Changing a nanobody against alkaline shock protein 23

A methionine on a helix of the target, alkaline shock protein 23 from Bacillota, is the most distinctive residue of this site. Its flexible, nonpolar side chain lies among several residues of the starting binder, a nanobody.

Target sequence, possibly one domain of the protein: MADNREYVTHPEELGTINISEDVVAAIAAGAAVEVEGVSGLVYGTNTNVHEMLSKKNISKGIKIDIGEDSVAIDVFIMVRFGCPIAEIARSVQDAVSAAVENMTELKVSCVNVHVGGVSFDKAE

Starting binder sequence: EVQLVESGGGLVQPGRSLTLSCAASGFIISLNVMGWYRQAPGKQRELVAAILDDVTGYADSVKGRFTISRDNAKNSIYLQMNSLRPEDTALYYCAAYLFSENRLYWGQGTQVTVSS

All structures and binding outcomes here are computed, not measured. Numbering runs sequentially along each chain and follows no antibody scheme.

That methionine is target M103, initially met by binder V33, Y37, L47, Y97 and L104. Of the binder's three variable loops, CDR1 to CDR3, the second lies against target V23 and A26, while the third reaches target G30, A31 and E34. Each mutant is made from, and compared with, the best design so far, called the parent sequence. Changes always refer to the binder.

Statement: V33->A is predicted to impair recognition of the target. True?

Result: Not true; predicted recognition improves, and the change is kept. In CDR1, valine touches target I27 and M103, whereas alanine touches only M103. Binder Y97 gains a hydrogen bond to the backbone of target A99, and binder F99 gains contact with that same alanine. Binder L47 loses target M103, and binder Y58 loses its backbone hydrogen bond with target S20. The smaller side chain may let CDR3 settle closer.

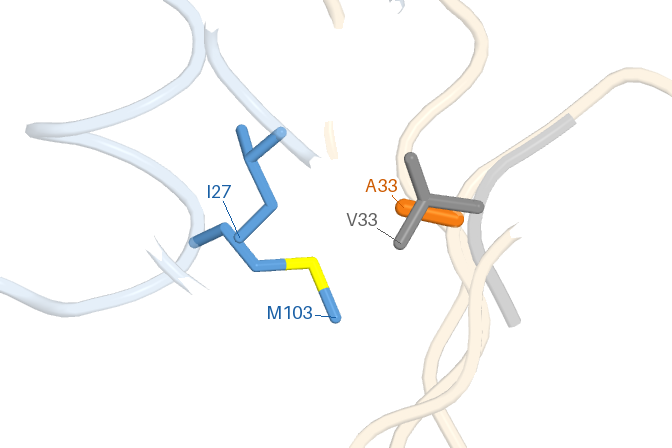
V33->A is shown with the old side chain in gray, the new one in orange, and target I27 and M103 in blue. Each close-up shows one of several predicted models, with close polar atoms joined by dashes; only those that persist from model to model count as bonds in the text.

Should the V55->A mutant be expected to bind worse than the parent sequence?

Result: Yes, far worse in the prediction. This CDR2 valine rests against target D22 and A26, and with alanine the binder cannot be placed reliably. Its branched side chain may supply packing that this parent sequence depends on.

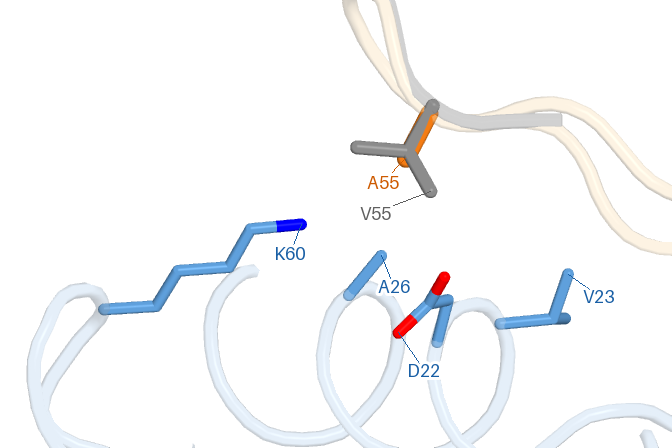
V55->A is overlaid on the parent pose beside target D22, V23, A26 and K60.

Does Y97->F impair predicted binding?

Result: Yes, predicted binding is severely impaired. In CDR3, Y97 contacts target A99 and N102 and hydrogen-bonds to the A99 backbone. Phenylalanine keeps the ring but lacks the hydroxyl, and no dependable complex emerges, suggesting that the polar tip matters here.

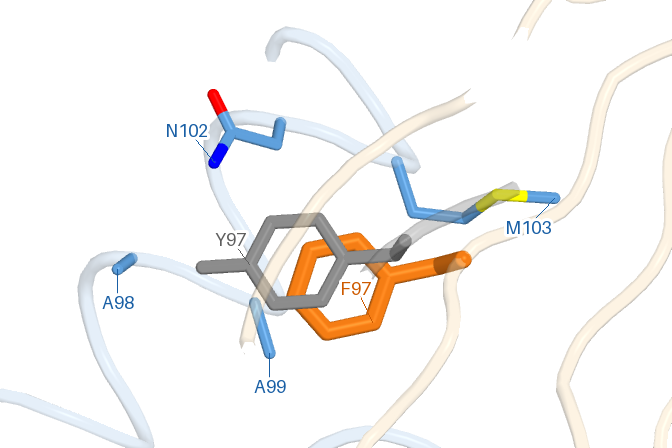
Y97->F is shown with target A98, A99, N102 and M103.

Is it true that A33->V + V55->S would leave predicted binding unaffected?

Result: No, predicted binding drops sharply. Binder A33 touches target M103 and binder V55 touches target D22 and A26, but the mutant's placement is uncertain. One change reverses an earlier gain and the other puts a small polar group at a packing position. Their separate effects cannot be read from this pair.

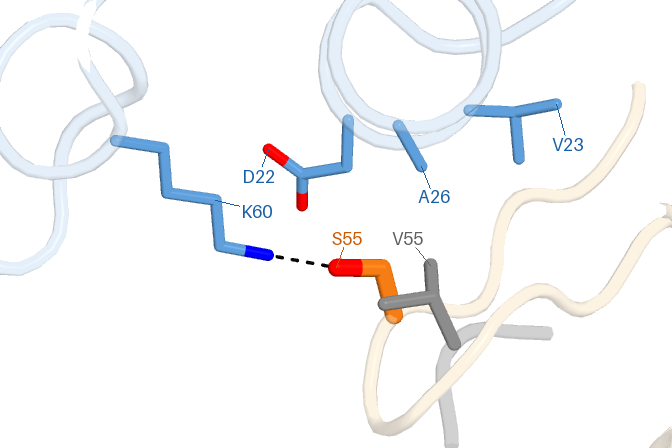
V55->S is shown with target D22, V23, A26 and K60.

Does the S100->R + L104->M mutant retain less predicted affinity than the parent sequence?

Result: No, its predicted affinity is much higher, and both CDR3 changes are carried forward. Serine has no consistent target partner, while the long, positive arginine forms a salt bridge with target E34. Leucine touches target N102, and methionine reaches both N102 and M103. Binder Y97 also gains contact with target M103. Charge pairing and fuller packing may both help, but neither change is tested alone.

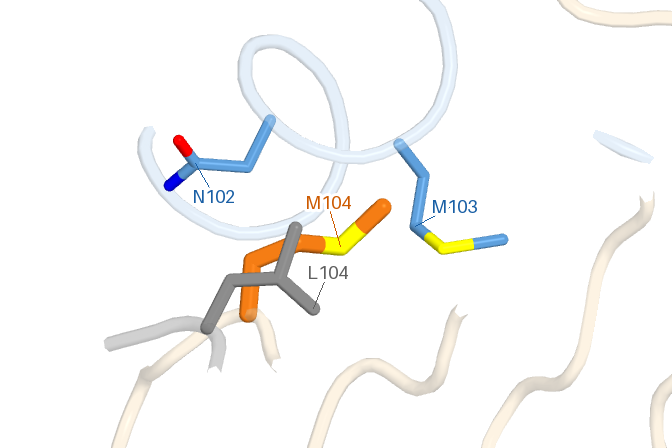
L104->M is shown with target N102 and M103.

Does Y97->I compromise modelled binding relative to the parent sequence?

Result: Yes, modelled binding suffers greatly. The tyrosine now spans target A98, A99, N102 and M103 and bonds to the A99 backbone. Isoleucine yields no trustworthy arrangement. As with phenylalanine, a purely hydrophobic side chain seems insufficient.

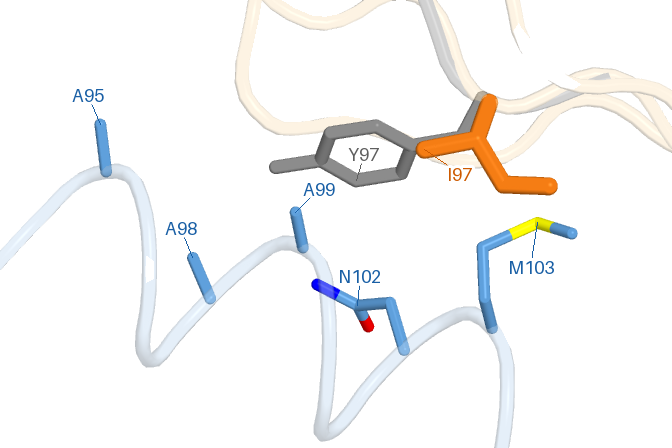
Y97->I is overlaid on the parent pose near target A98, A99, N102 and M103.

Statement: F99->M is expected to impair recognition of the target. True?

Result: True; predicted recognition is badly impaired. The CDR3 phenylalanine covers target I27, G30, A31, E34 and A99, of which methionine keeps only A31 and E34. The binder shifts, its V55 leaves target V23, and a new hydrogen bond between binder N102 and target N102 does not compensate. Glycine and alanine leave a shallow surface that probably suits a flat ring better than a flexible chain.

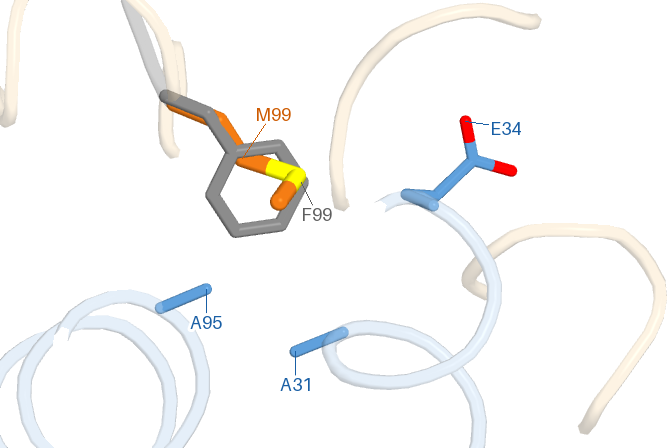
F99->M is shown near target A31, E34 and A95, with the parent binder overlaid on the new pose.

In deciding which designs to keep, should we expect A59->N + F99->N to bind worse than the parent sequence?

Result: Yes, it is predicted to bind far worse. Binder A59 in CDR2 only grazes target N18 and I19, while F99 covers the patch around target G30. The mutant has no reliable placement. Trading the ring for a small amide is a plausible cause, though the change at 59 may contribute.

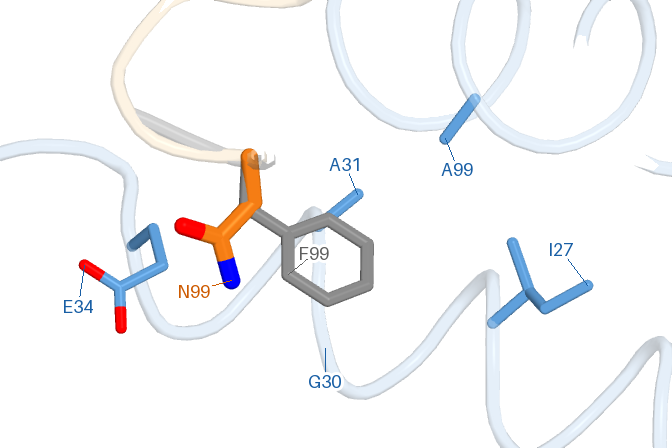
F99->N is overlaid on the parent pose with target I27, G30, A31, E34 and A99.

Does G57->D impair computed binding to the target?

Result: Yes, computed binding is greatly impaired. This CDR2 glycine lightly brushes target I19, S20 and V23, and aspartate leaves the complex unresolved. There may be too little room for a side chain, especially a charged one that needs water or a polar partner.

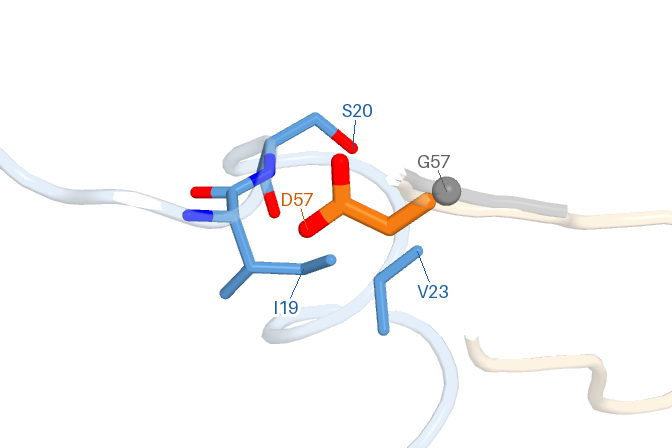
G57->D is overlaid on the parent pose beside target I19, S20 and V23.

Is it true that F99->H would leave predicted binding unaffected?

Result: No, predicted binding falls steeply. Phenylalanine's contacts around target G30 and A31 give way to an uncertain fit. Histidine is also flat and aromatic, but it is smaller and more polar, which probably suits this largely nonpolar patch poorly.

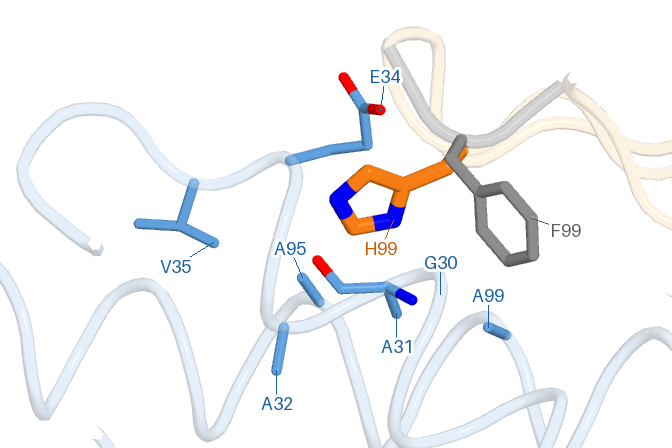
F99->H is overlaid on the parent pose near target G30, A31, E34 and A99.

Does V55->A, made in the current parent sequence, leave less predicted affinity?

Result: Yes, predicted affinity is lower, so valine stays. This time the binder holds its place, with alanine touching target D22 and V23 but missing A26. The penalty is milder than before, perhaps because the CDR3 changes now help steady the complex.

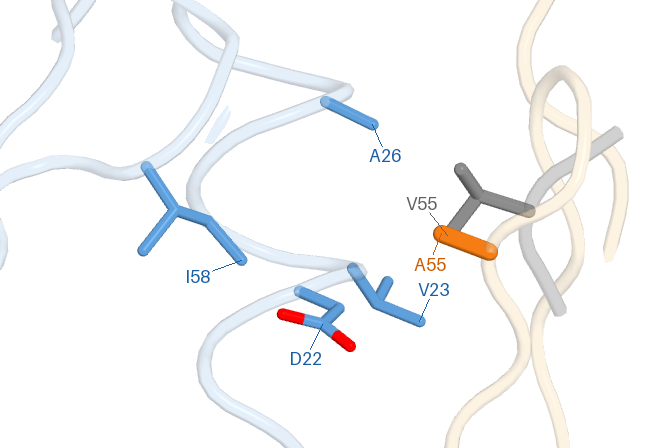
V55->A is shown with target D22, V23, A26 and I58.

Does F99->I compromise predicted binding relative to the parent sequence?

Result: Yes, the predicted loss is large. No convincing complex forms in the model. Isoleucine is hydrophobic, but its short, branched shape probably cannot bridge target I27, E34 and A99 as the ring does.

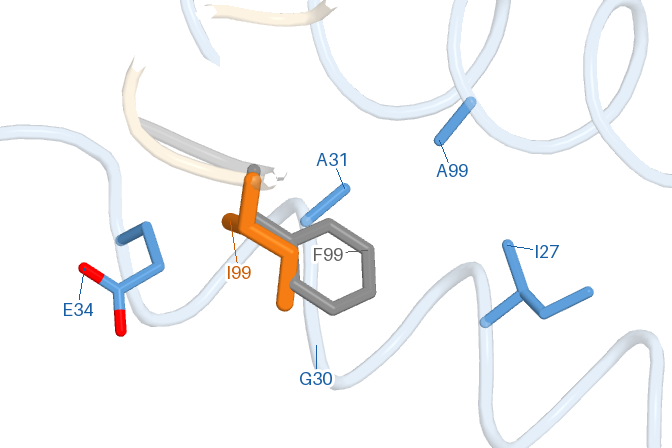
F99->I is overlaid on the parent pose with target I27, G30, A31, E34 and A99.

Statement: F99->Q would impair modelled recognition of the target. True?

Result: True; modelled recognition is far poorer. The mutant's contacts cannot be assigned with confidence. Glutamine has reach, but it would offer a polar amide where phenylalanine lays a broad nonpolar face on target G30 and A31.

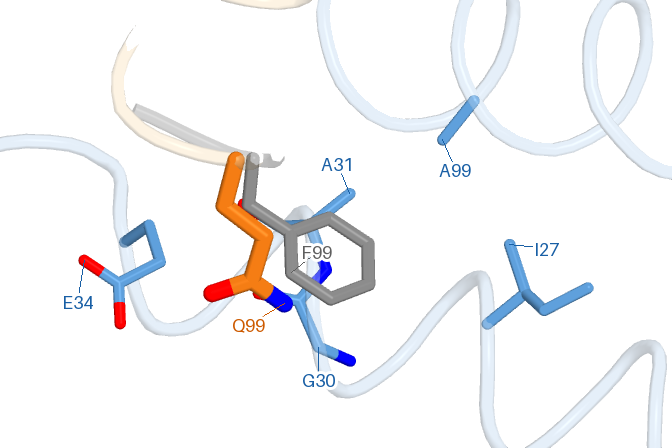
F99->Q is overlaid on the parent pose with target I27, G30, A31, E34 and A99.

Should the L52->M mutant be expected to bind worse than the parent sequence?

Result: No, it is predicted to bind better, and it becomes the parent sequence. At this CDR2 position, both side chains lie against target A26 and I27, so the contacts do not explain the gain. Unbranched methionine may simply fit the same surface more comfortably.

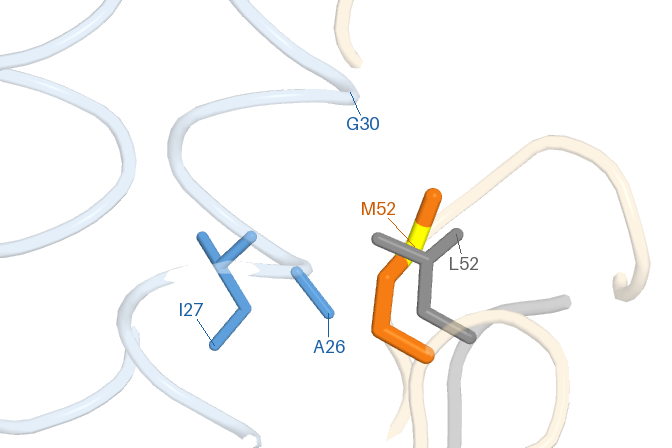
L52->M is shown with target A26, I27 and G30.

Does L31->M + Y97->R impair predicted binding?

Result: Yes, predicted binding is heavily impaired. Binder L31 in CDR1 hardly reaches target K55, whereas Y97 lies along target A98, A99, N102 and M103. The mutant finds no dependable position. Earlier results at 97 make the loss of tyrosine the likelier cause, but the two changes are not separated.

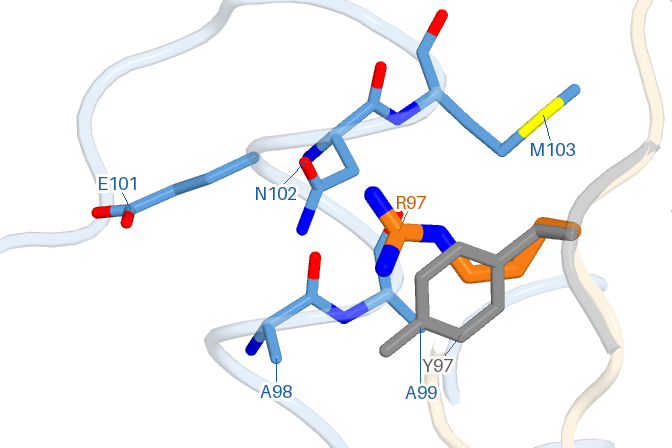
Y97->R is overlaid on the parent pose near target A98, A99, E101, N102 and M103.

Is it true that G35->W would leave computed binding unaffected?

Result: No, computed binding drops a long way. The glycine, at the end of CDR1, makes only glancing contact with target M103, and tryptophan gives no credible complex. Its large ring system probably crowds the space that the target methionine occupies.

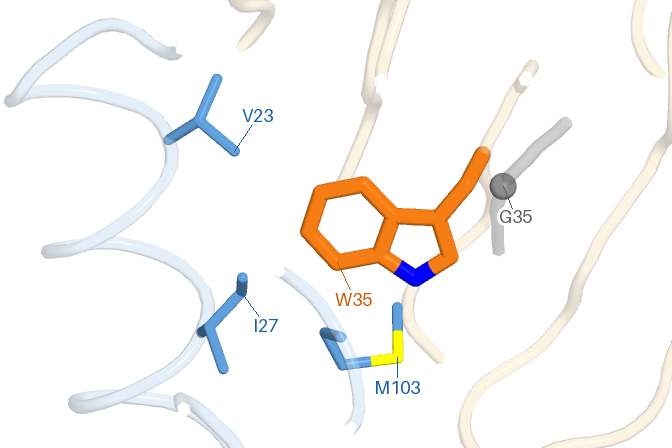
G35->W is shown with target V23, I27 and M103.

With binder M52 in place, does the V55->A mutant retain less predicted affinity than the parent sequence?

Result: No, predicted affinity is about the same, and the parent sequence keeps valine. Alanine again holds target D22 and V23 and loses A26, so these contacts do not explain the smaller cost. Binder M52, which also touches target A26, may make the loss easier to bear.

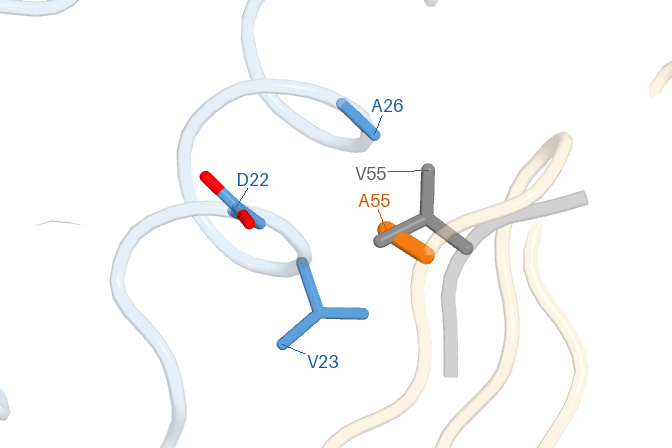
V55->A is shown with target D22, V23 and A26.

Does F99->S compromise modelled binding relative to the parent sequence?

Result: Yes, modelled binding is much weaker. The binder has no well-defined position on the target. Small, polar serine would presumably leave bare most of the surface that the ring covers, from target I27 to E34 and across to A99.

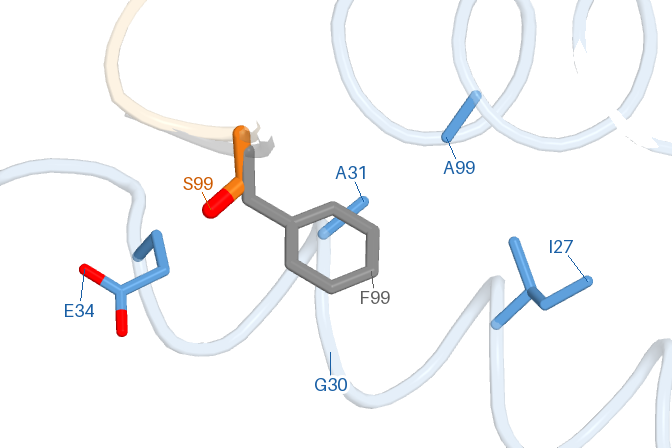
F99->S is overlaid on the parent pose with target I27, G30, A31, E34 and A99.

Statement: M52->W is predicted to impair recognition of the target. True?

Result: True; predicted recognition is far worse, and methionine stays. Tryptophan keeps target A26 but trades I27 for G30. Packing is also lost between binder V55 and target V23, binder F99 and target I27, and binder R100 and target E34. The bulky ring seems to push neighbouring parts of the interface apart.

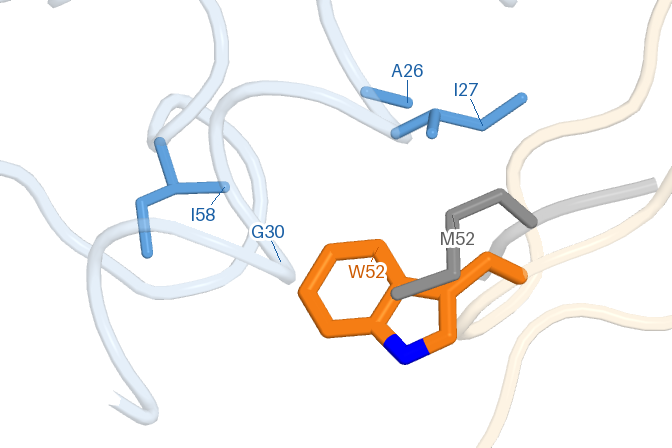
M52->W is shown with target A26, I27, G30 and I58.

The best design overall carries V33->A + L52->M + S100->R + L104->M. It is predicted to bind far better than the starting binder, and its interface is modelled with confidence.

Final binder sequence: EVQLVESGGGLVQPGRSLTLSCAASGFIISLNAMGWYRQAPGKQRELVAAIMDDVTGYADSVKGRFTISRDNAKNSIYLQMNSLRPEDTALYYCAAYLFRENRMYWGQGTQVTVSS

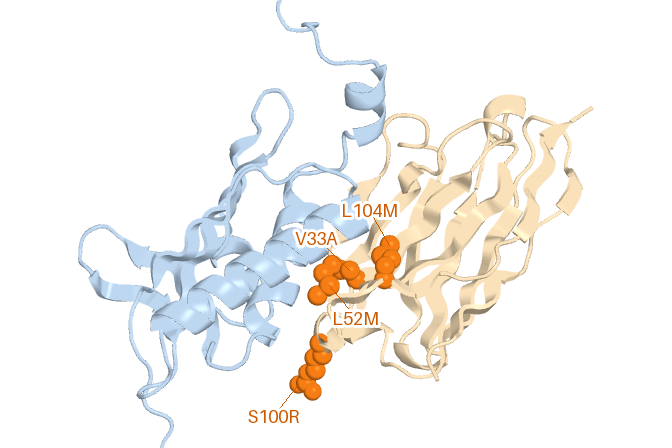
The whole final complex is shown with the target in pale blue, the binder in pale orange, and side chains that differ from the start as orange spheres.

The predictions favor a binder built around two aromatic CDR3 residues: phenylalanine at 99, over target I27, G30, A31, E34 and A99, and tyrosine at 97, along target A98, A99, N102 and M103. Every mutant that replaces either fares far worse, even when the replacement is another ring. Beside them, arginine at 100 and methionine at 104 are favored as a pair, the first forming a salt bridge with target E34 and the second lying against target N102 and M103.

Elsewhere the predictions favor a small alanine at binder position 33, next to target M103, and a flexible methionine at 52, against target A26 and I27. Valine is the safer choice at 55, although its advantage over alanine fades as the rest of the design improves. In the framework, binder Y37 hydrogen-bonds to the backbone of target M103, L47 touches target I19 and T104, and D60 hydrogen-bonds to target N18, though no mutant tests these. The changes to avoid, by these predictions, are replacing either aromatic residue, putting bulky tryptophan at 35 or 52, and putting aspartate in place of the glycine at 57.